# Reading substitutions in a minibinder against a Desulfoluna redox-active protein

The target was a C_GCAxxG_C_C redox-active protein from Desulfoluna, or possibly one domain of it: MAVSKDEVIKELKGAARQGRISCALALSTAFRCGVTPGEAGTCLDEQGIRIESCQLGLFGYGPGKQKRIQMPETISGEVADWMADRAEAHGHITCSEIFAKAKEDGLSRALLAGACEKTGVKIRACQLGAFF

The starting design was an 81-residue helical minibinder: GGGESEEEKEIMNEIIELLQDFLNLKDLGEDVEELENKIGKKLAKVDLETAQEEAKYAFDEDAAEEVKKIYEKYKEELEAS

The site centred on a helical stretch of the target carrying Ala24, Leu25, Ser28, Phe31 and Arg32, with Glu11, Ser22, Gln55 and Arg109 around it. The binder met this surface mainly through its first and third helices. All structures and effects on binding described here are model predictions, and experiments might show otherwise. Every substitution was in the binder, and each mutant was built on, and compared with, the best design so far.

## Mutant 1: Position 13

Aspartate was put in place of Asn13, a first-helix residue that lay against target Leu25 and hydrogen-bonded to target Arg32. The substitution was predicted to be damaging, and it was dropped. No reliable bound structure emerged. Aspartate might seem a natural partner for arginine, but it may have been costly to hold a charge beside a leucine in this setting.

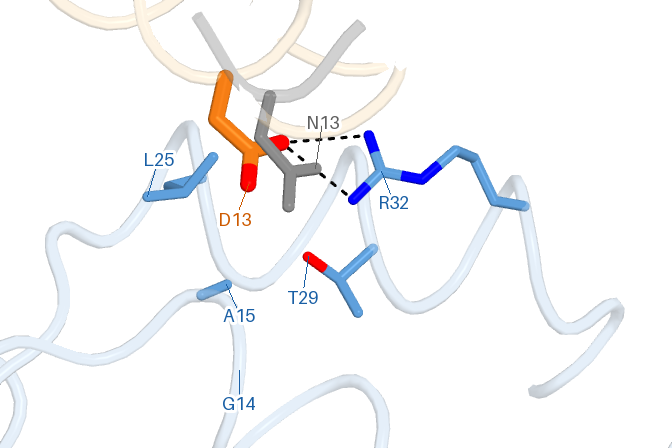
Aspartate in place of Asn13 near target Leu25 and Arg32, with the old side chain gray, the new one orange and target residues blue. Each close-up shows one of several predicted models, with close polar atoms joined by dashes; the description keeps to bonds found in a majority of the models.

## Mutant 2: Positions 16, 54 and 58

This mutant had valine in place of Ile16, aspartate in place of Glu54 and leucine in place of Ala58. Ile16 had nestled against target Ala24, Leu25 and Ser28, while Glu54 touched target Phe31 and formed a salt bridge with Arg32. Ala58 met target Ala24 and made a backbone hydrogen bond to Gln55.

The set was predicted to be severely damaging and was discarded. Its placement on the target was uncertain. Shorter side chains at 16 and 54 could have left gaps, or leucine could have crowded Ala24, but these effects could not be separated.

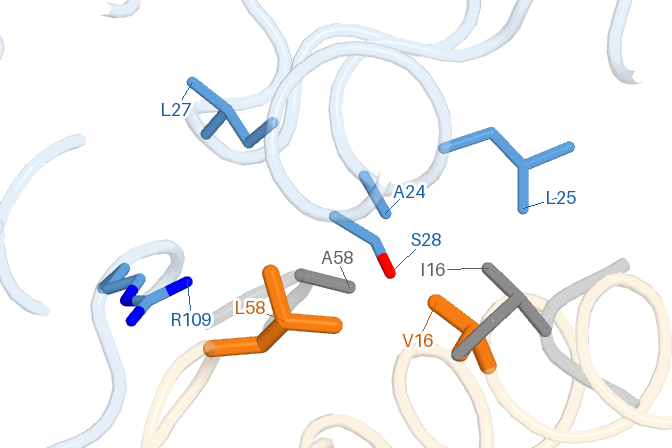
Leucine in place of Ala58 and valine in place of Ile16, with target Ala24, Leu25 and Ser28.

## Mutant 3: Positions 13, 17 and 54

Aspartate in place of Asn13 was combined with leucine in place of both Glu17 and Glu54. Asn13 and Glu17 had both touched target Leu25, hydrogen-bonding to target Arg32 and Ser22 respectively. Glu54 had contacted target Phe31 and Arg32.

Predicted to be advantageous, this mutant became the best design so far. Asp13 and Leu17 rested on target Leu25 without the old hydrogen bonds, and Leu54 lay against target Ser28, Phe31 and Arg32. Binder Gln20 gained hydrogen bonds to target Tyr61 and the Ser53 backbone, while salt bridges to target Glu7 and Lys10 disappeared. Covering a nonpolar surface with leucines instead of glutamates probably helped. Since Asp13 had hurt alone, the leucines either outweighed it or changed its setting.

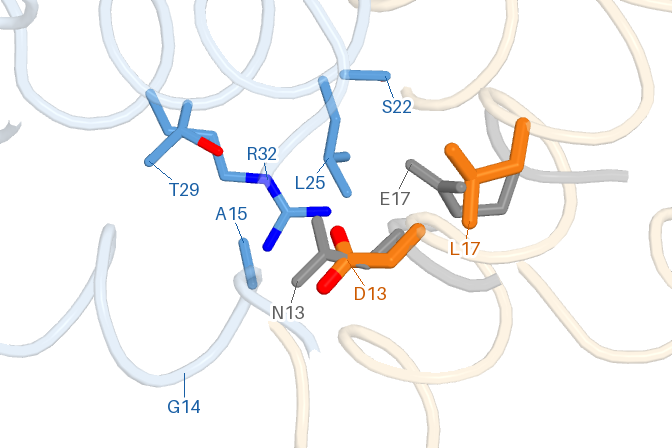
Aspartate in place of Asn13 and leucine in place of Glu17, near target Ser22, Leu25 and Arg32.

## Mutant 4: Position 81

Asparagine went in place of Ser81, the binder's C-terminal residue, which had no lasting contact with the target. The prediction was that this was tolerated, with essentially no change, and serine was retained. Asn81 also stayed clear of the target, which likely explained the indifference.

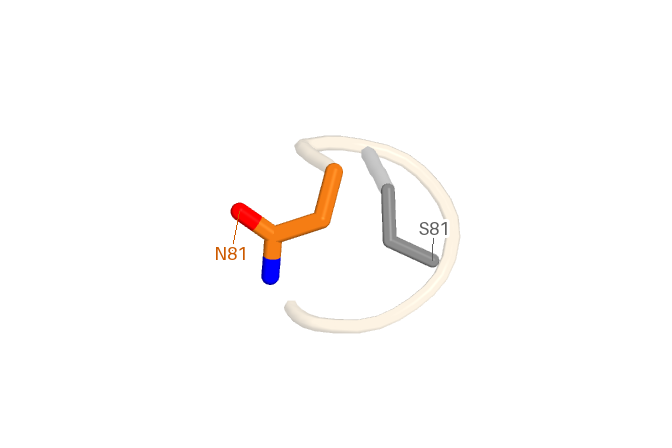
Asparagine in place of Ser81, with no target residue near enough to show.

## Mutant 5: Positions 16, 17 and 20

The first helix received phenylalanine in place of Ile16, isoleucine in place of Leu17 and lysine in place of Gln20. Ile16 had touched target Ala24 and Leu25, Leu17 had touched Leu25, and Gln20 had hydrogen-bonded to target Ser53 and Tyr61.

A heavily damaging effect was predicted, so none was kept. The complex could not be modelled with confidence. An aromatic ring may have been too bulky at 16, although altered branching at 17 or the new charge at 20 could also have been responsible.

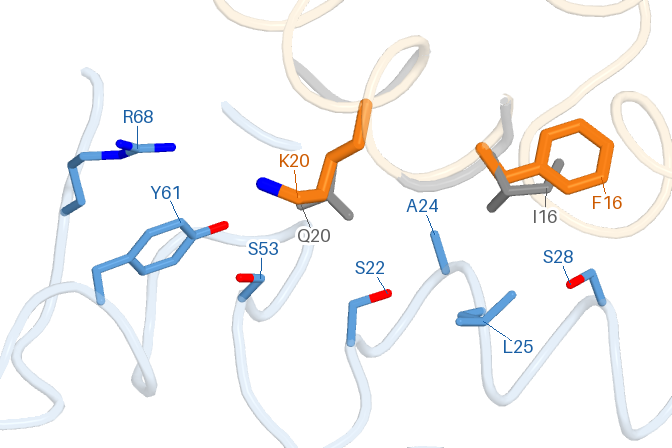
Lysine in place of Gln20 and phenylalanine in place of Ile16, overlaid on the earlier pose near target Ala24, Leu25, Ser53 and Tyr61.

## Mutant 6: Position 4

Aspartate was tried in place of Glu4, which reached from the binder's N-terminal loop to form a salt bridge with target Arg32. This was predicted to be damaging and was not adopted. Asp4 made no persistent target contact, and binder Gln20 lost its hydrogen bonds. With one methylene fewer, the acid probably fell short of the arginine, and little made up for the loss.

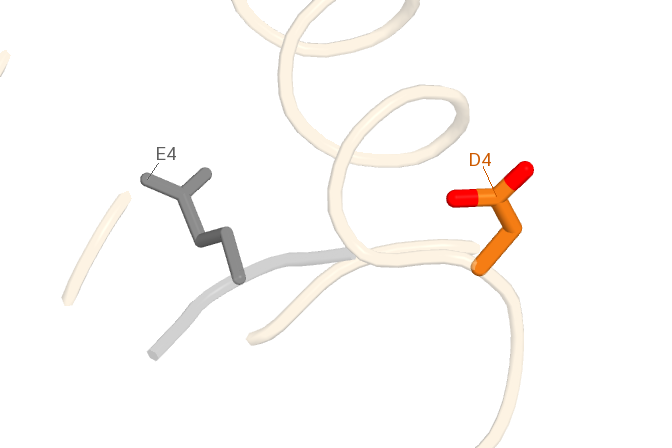
Aspartate in place of Glu4, with the old binder overlaid on the new pose and no target residue close enough to draw.

## Mutant 7: Positions 20, 53 and 60

Here threonine stood in place of Gln20, aspartate in place of Glu53 and glutamate in place of Asp60. Gln20 had hydrogen-bonded to target Ser53 and Tyr61, Glu53 had leaned on target Phe31, and Asp60 had only grazed target Arg109.

The combination, predicted to be damaging, was set aside. Glu60 lay against target Arg109 and hydrogen-bonded to its backbone, and Asp53 still touched Phe31, but Thr20 merely brushed target Ala24. Lost reach at 20, or a charge drawn closer to the helix at 53, may have outweighed the new contact.

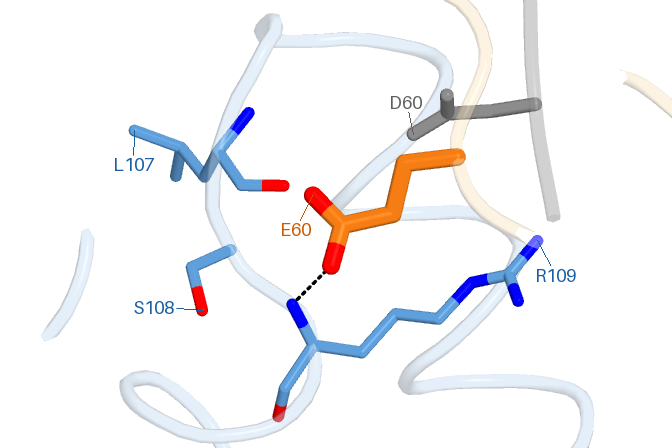
Glutamate in place of Asp60, beside target Leu107, Ser108 and Arg109.

## Mutant 8: Position 57

Leucine was put in place of Tyr57, a third-helix residue resting on target Phe31. The predicted effect was strongly damaging, and tyrosine stayed. No dependable binding arrangement was found. Leucine's forked side chain may have fitted poorly against the ring, so nonpolar character alone was apparently not enough.

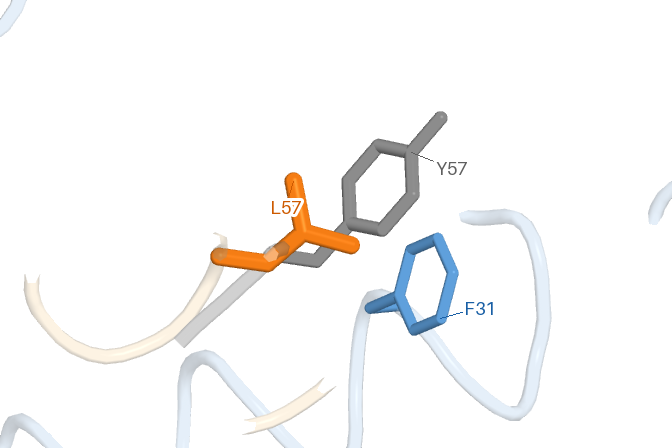
Leucine in place of Tyr57, next to target Phe31.

## Mutant 9: Positions 4, 17 and 59

This mutant combined aspartate in place of Glu4, methionine in place of Leu17 and glutamine in place of Phe59. Glu4 had paired with target Arg32, and Leu17 had covered target Leu25. Phe59 had contacted target Ala24 and Gln55, with a backbone hydrogen bond to Arg109.

Together they were predicted to be very damaging and were rejected. The binder had no well-defined position on the target. Asp4 had already hurt by itself, and losing the aromatic ring at 59 plausibly added to the harm. Methionine's share was unknown.

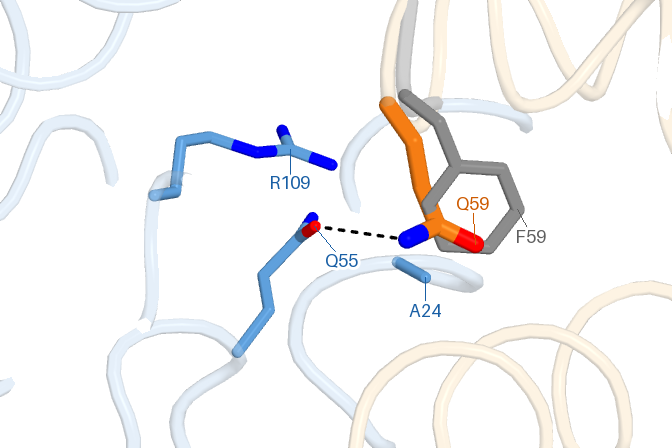
Glutamine in place of Phe59, with target Ala24, Gln55 and Arg109.

## Mutant 10: Positions 4, 50 and 53

The substitutions were leucine in place of Glu4, tyrosine in place of Thr50 and glutamine in place of Glu53. Glu4 had formed its salt bridge with target Arg32, Thr50 had no regular target contact, and Glu53 had touched target Phe31.

This set was predicted to be advantageous and was carried forward as the best design so far. Leu4 scarcely reached target Arg32, but Tyr50 now lay against that arginine, and Gln53 kept the Phe31 contact. Binder Gln20 switched its hydrogen bonding to target Ser22. Aromatic rings pair well with arginine, so tyrosine may have compensated for the lost salt bridge, while a neutral amide may have suited Phe31. Neither was tested alone.

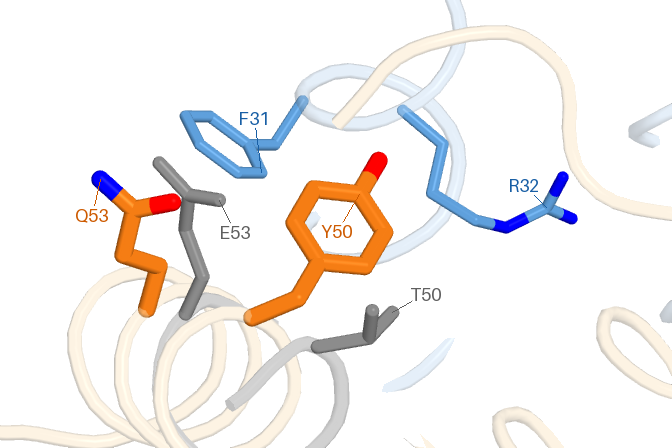
Glutamine in place of Glu53 and tyrosine in place of Thr50, with target Phe31 and Arg32.

## Mutant 11: Position 59

Glutamine in place of Phe59 was now tried alone. The phenylalanine had sat against target Ala24 and made a backbone hydrogen bond to Arg109. The substitution was predicted to be highly damaging and was abandoned, with no trustworthy complex obtained. Glutamine offers the same backbone groups, so the missing ring, which could both cover Ala24 and position the backbone, was the likely cause.

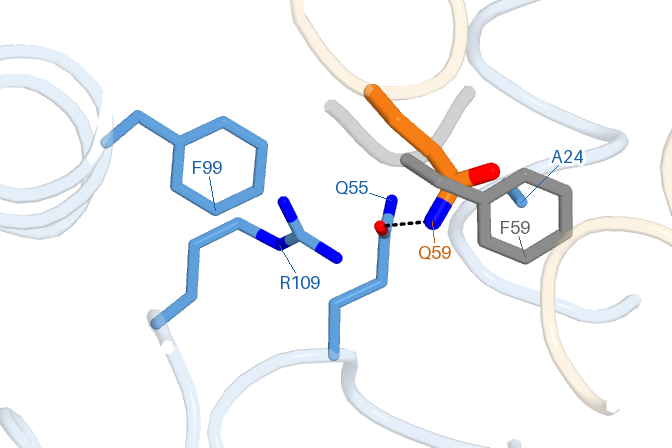
Glutamine in place of Phe59, among target Ala24, Gln55, Phe99 and Arg109.

## Mutant 12: Position 17

Lysine went in place of Leu17, which had rested on target Leu25. Leucine was kept, because the change was predicted to be severely damaging. Lys17 still touched Leu25, but its positive charge came close to the target's own Arg17, and binder Gln20 lost its bond to target Ser22. Repulsion and poorer nonpolar coverage probably both counted.

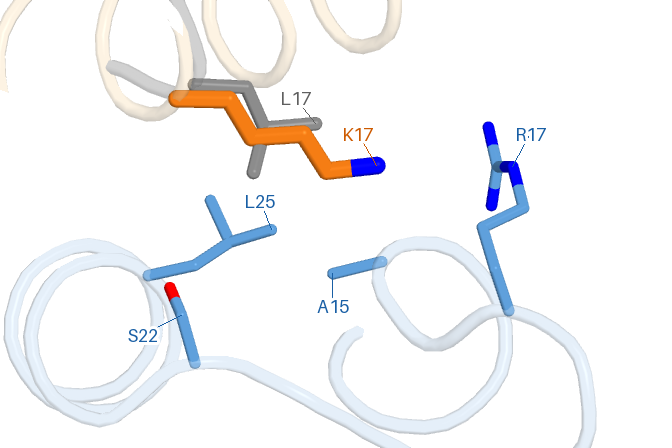
Lysine in place of binder Leu17, near target Arg17, Ser22 and Leu25.

## Mutant 13: Position 9

Tyrosine was put in place of Lys9, which lay against target Glu11 and Arg32 and formed a salt bridge with the glutamate. A large damaging effect was predicted, and lysine remained. The bound arrangement was uncertain. Although lysine sat near the like charge of Arg32, its flexibility and its pairing with Glu11 seemed to matter more.

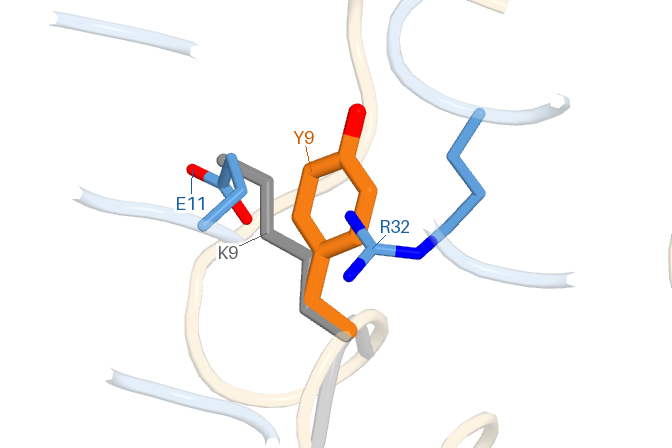
Tyrosine in place of Lys9, overlaid on the earlier pose beside target Glu11 and Arg32.

## Mutant 14: Position 16

This mutant had glutamine in place of Ile16, which had fitted against target Ala24, Leu25 and Ser28. It was predicted to be strongly damaging and went no further. No convincing complex was modelled. An amide in this largely nonpolar spot would probably give up water without finding adequate hydrogen-bond partners.

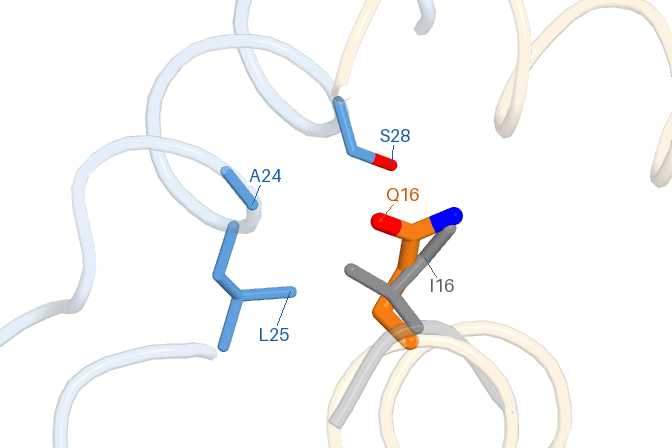
Glutamine in place of Ile16, overlaid on the earlier pose with target Ala24, Leu25 and Ser28.

## Mutant 15: Position 57

Alanine was tried in place of Tyr57, still in contact with target Phe31. The substitution was predicted to be advantageous, giving a new best design so far. Ala57 kept the Phe31 contact, binder Phe59 regained contact with target Gln55, and binder Gln20 lost its bond to target Ser22. A small side chain that favors helices may have let the third helix settle more comfortably. That would fit leucine's poor showing, although leucine was tested in an earlier background and the contacts did not explain why it fared worse than tyrosine.

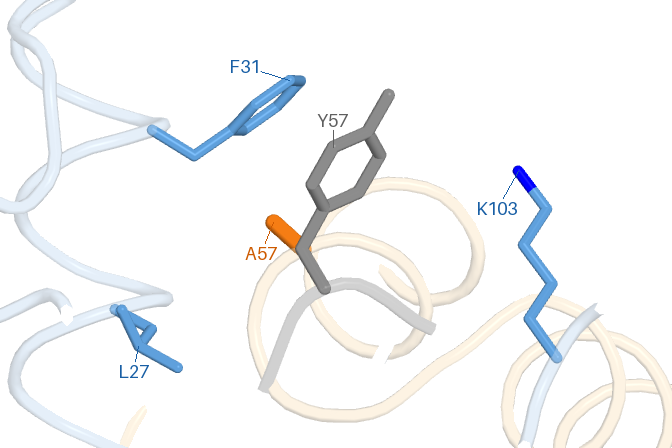
Alanine in place of Tyr57, near target Leu27, Phe31 and Lys103.

## Mutant 16: Position 33

Serine went in place of Glu33, a second-helix residue with no sustained target contact. It was predicted to be tolerated, leaving matters about the same, and was not carried forward. Ser33 also made no lasting contact. A salt bridge between binder Glu10 and target Arg17 disappeared, suggesting that this pairing contributed little.

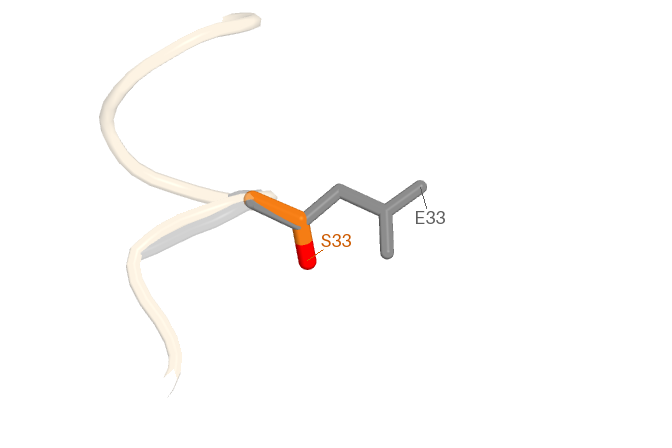
Serine in place of Glu33, with no target residue within drawing range.

## What the target wants from a binder

The best design overall was mutant 15: GGGLSEEEKEIMDEIILLLQDFLNLKDLGEDVEELENKIGKKLAKVDLEYAQQLAKAAFDEDAAEEVKKIYEKYKEELEAS

It carried Leu4, Asp13, Leu17, Tyr50, Gln53, Leu54 and Ala57. Its interface was modelled with confidence, and it was predicted to be far better than the starting design.

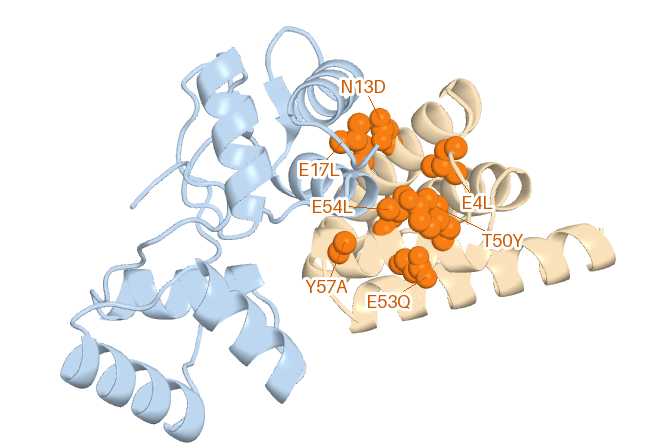
The final complex, with the target pale blue, the binder pale orange and side chains that differ from the start as orange spheres.

The predictions favored nonpolar coverage of target Ala24 and Leu25 by binder Ile16, Leu17 and Phe59, together with the backbone hydrogen bonds from binder Ala58 and Phe59 to target Gln55 and Arg109. Around target Phe31 and Arg32, they favored uncharged side chains: a small Ala57, plus Tyr50, Gln53 and Leu54, whose support came only from combinations. At the edge, they favored a positive, flexible Lys9 beside target Glu11.

The predictions argued against glutamine at binder positions 16 and 59, a positive charge at 17, tyrosine at 9 and leucine at 57. Aspartate at 4 or 13 was also unfavorable when introduced alone. Positions 33 and 81, away from the interface, accepted the polar substitutions tried there with no predicted gain.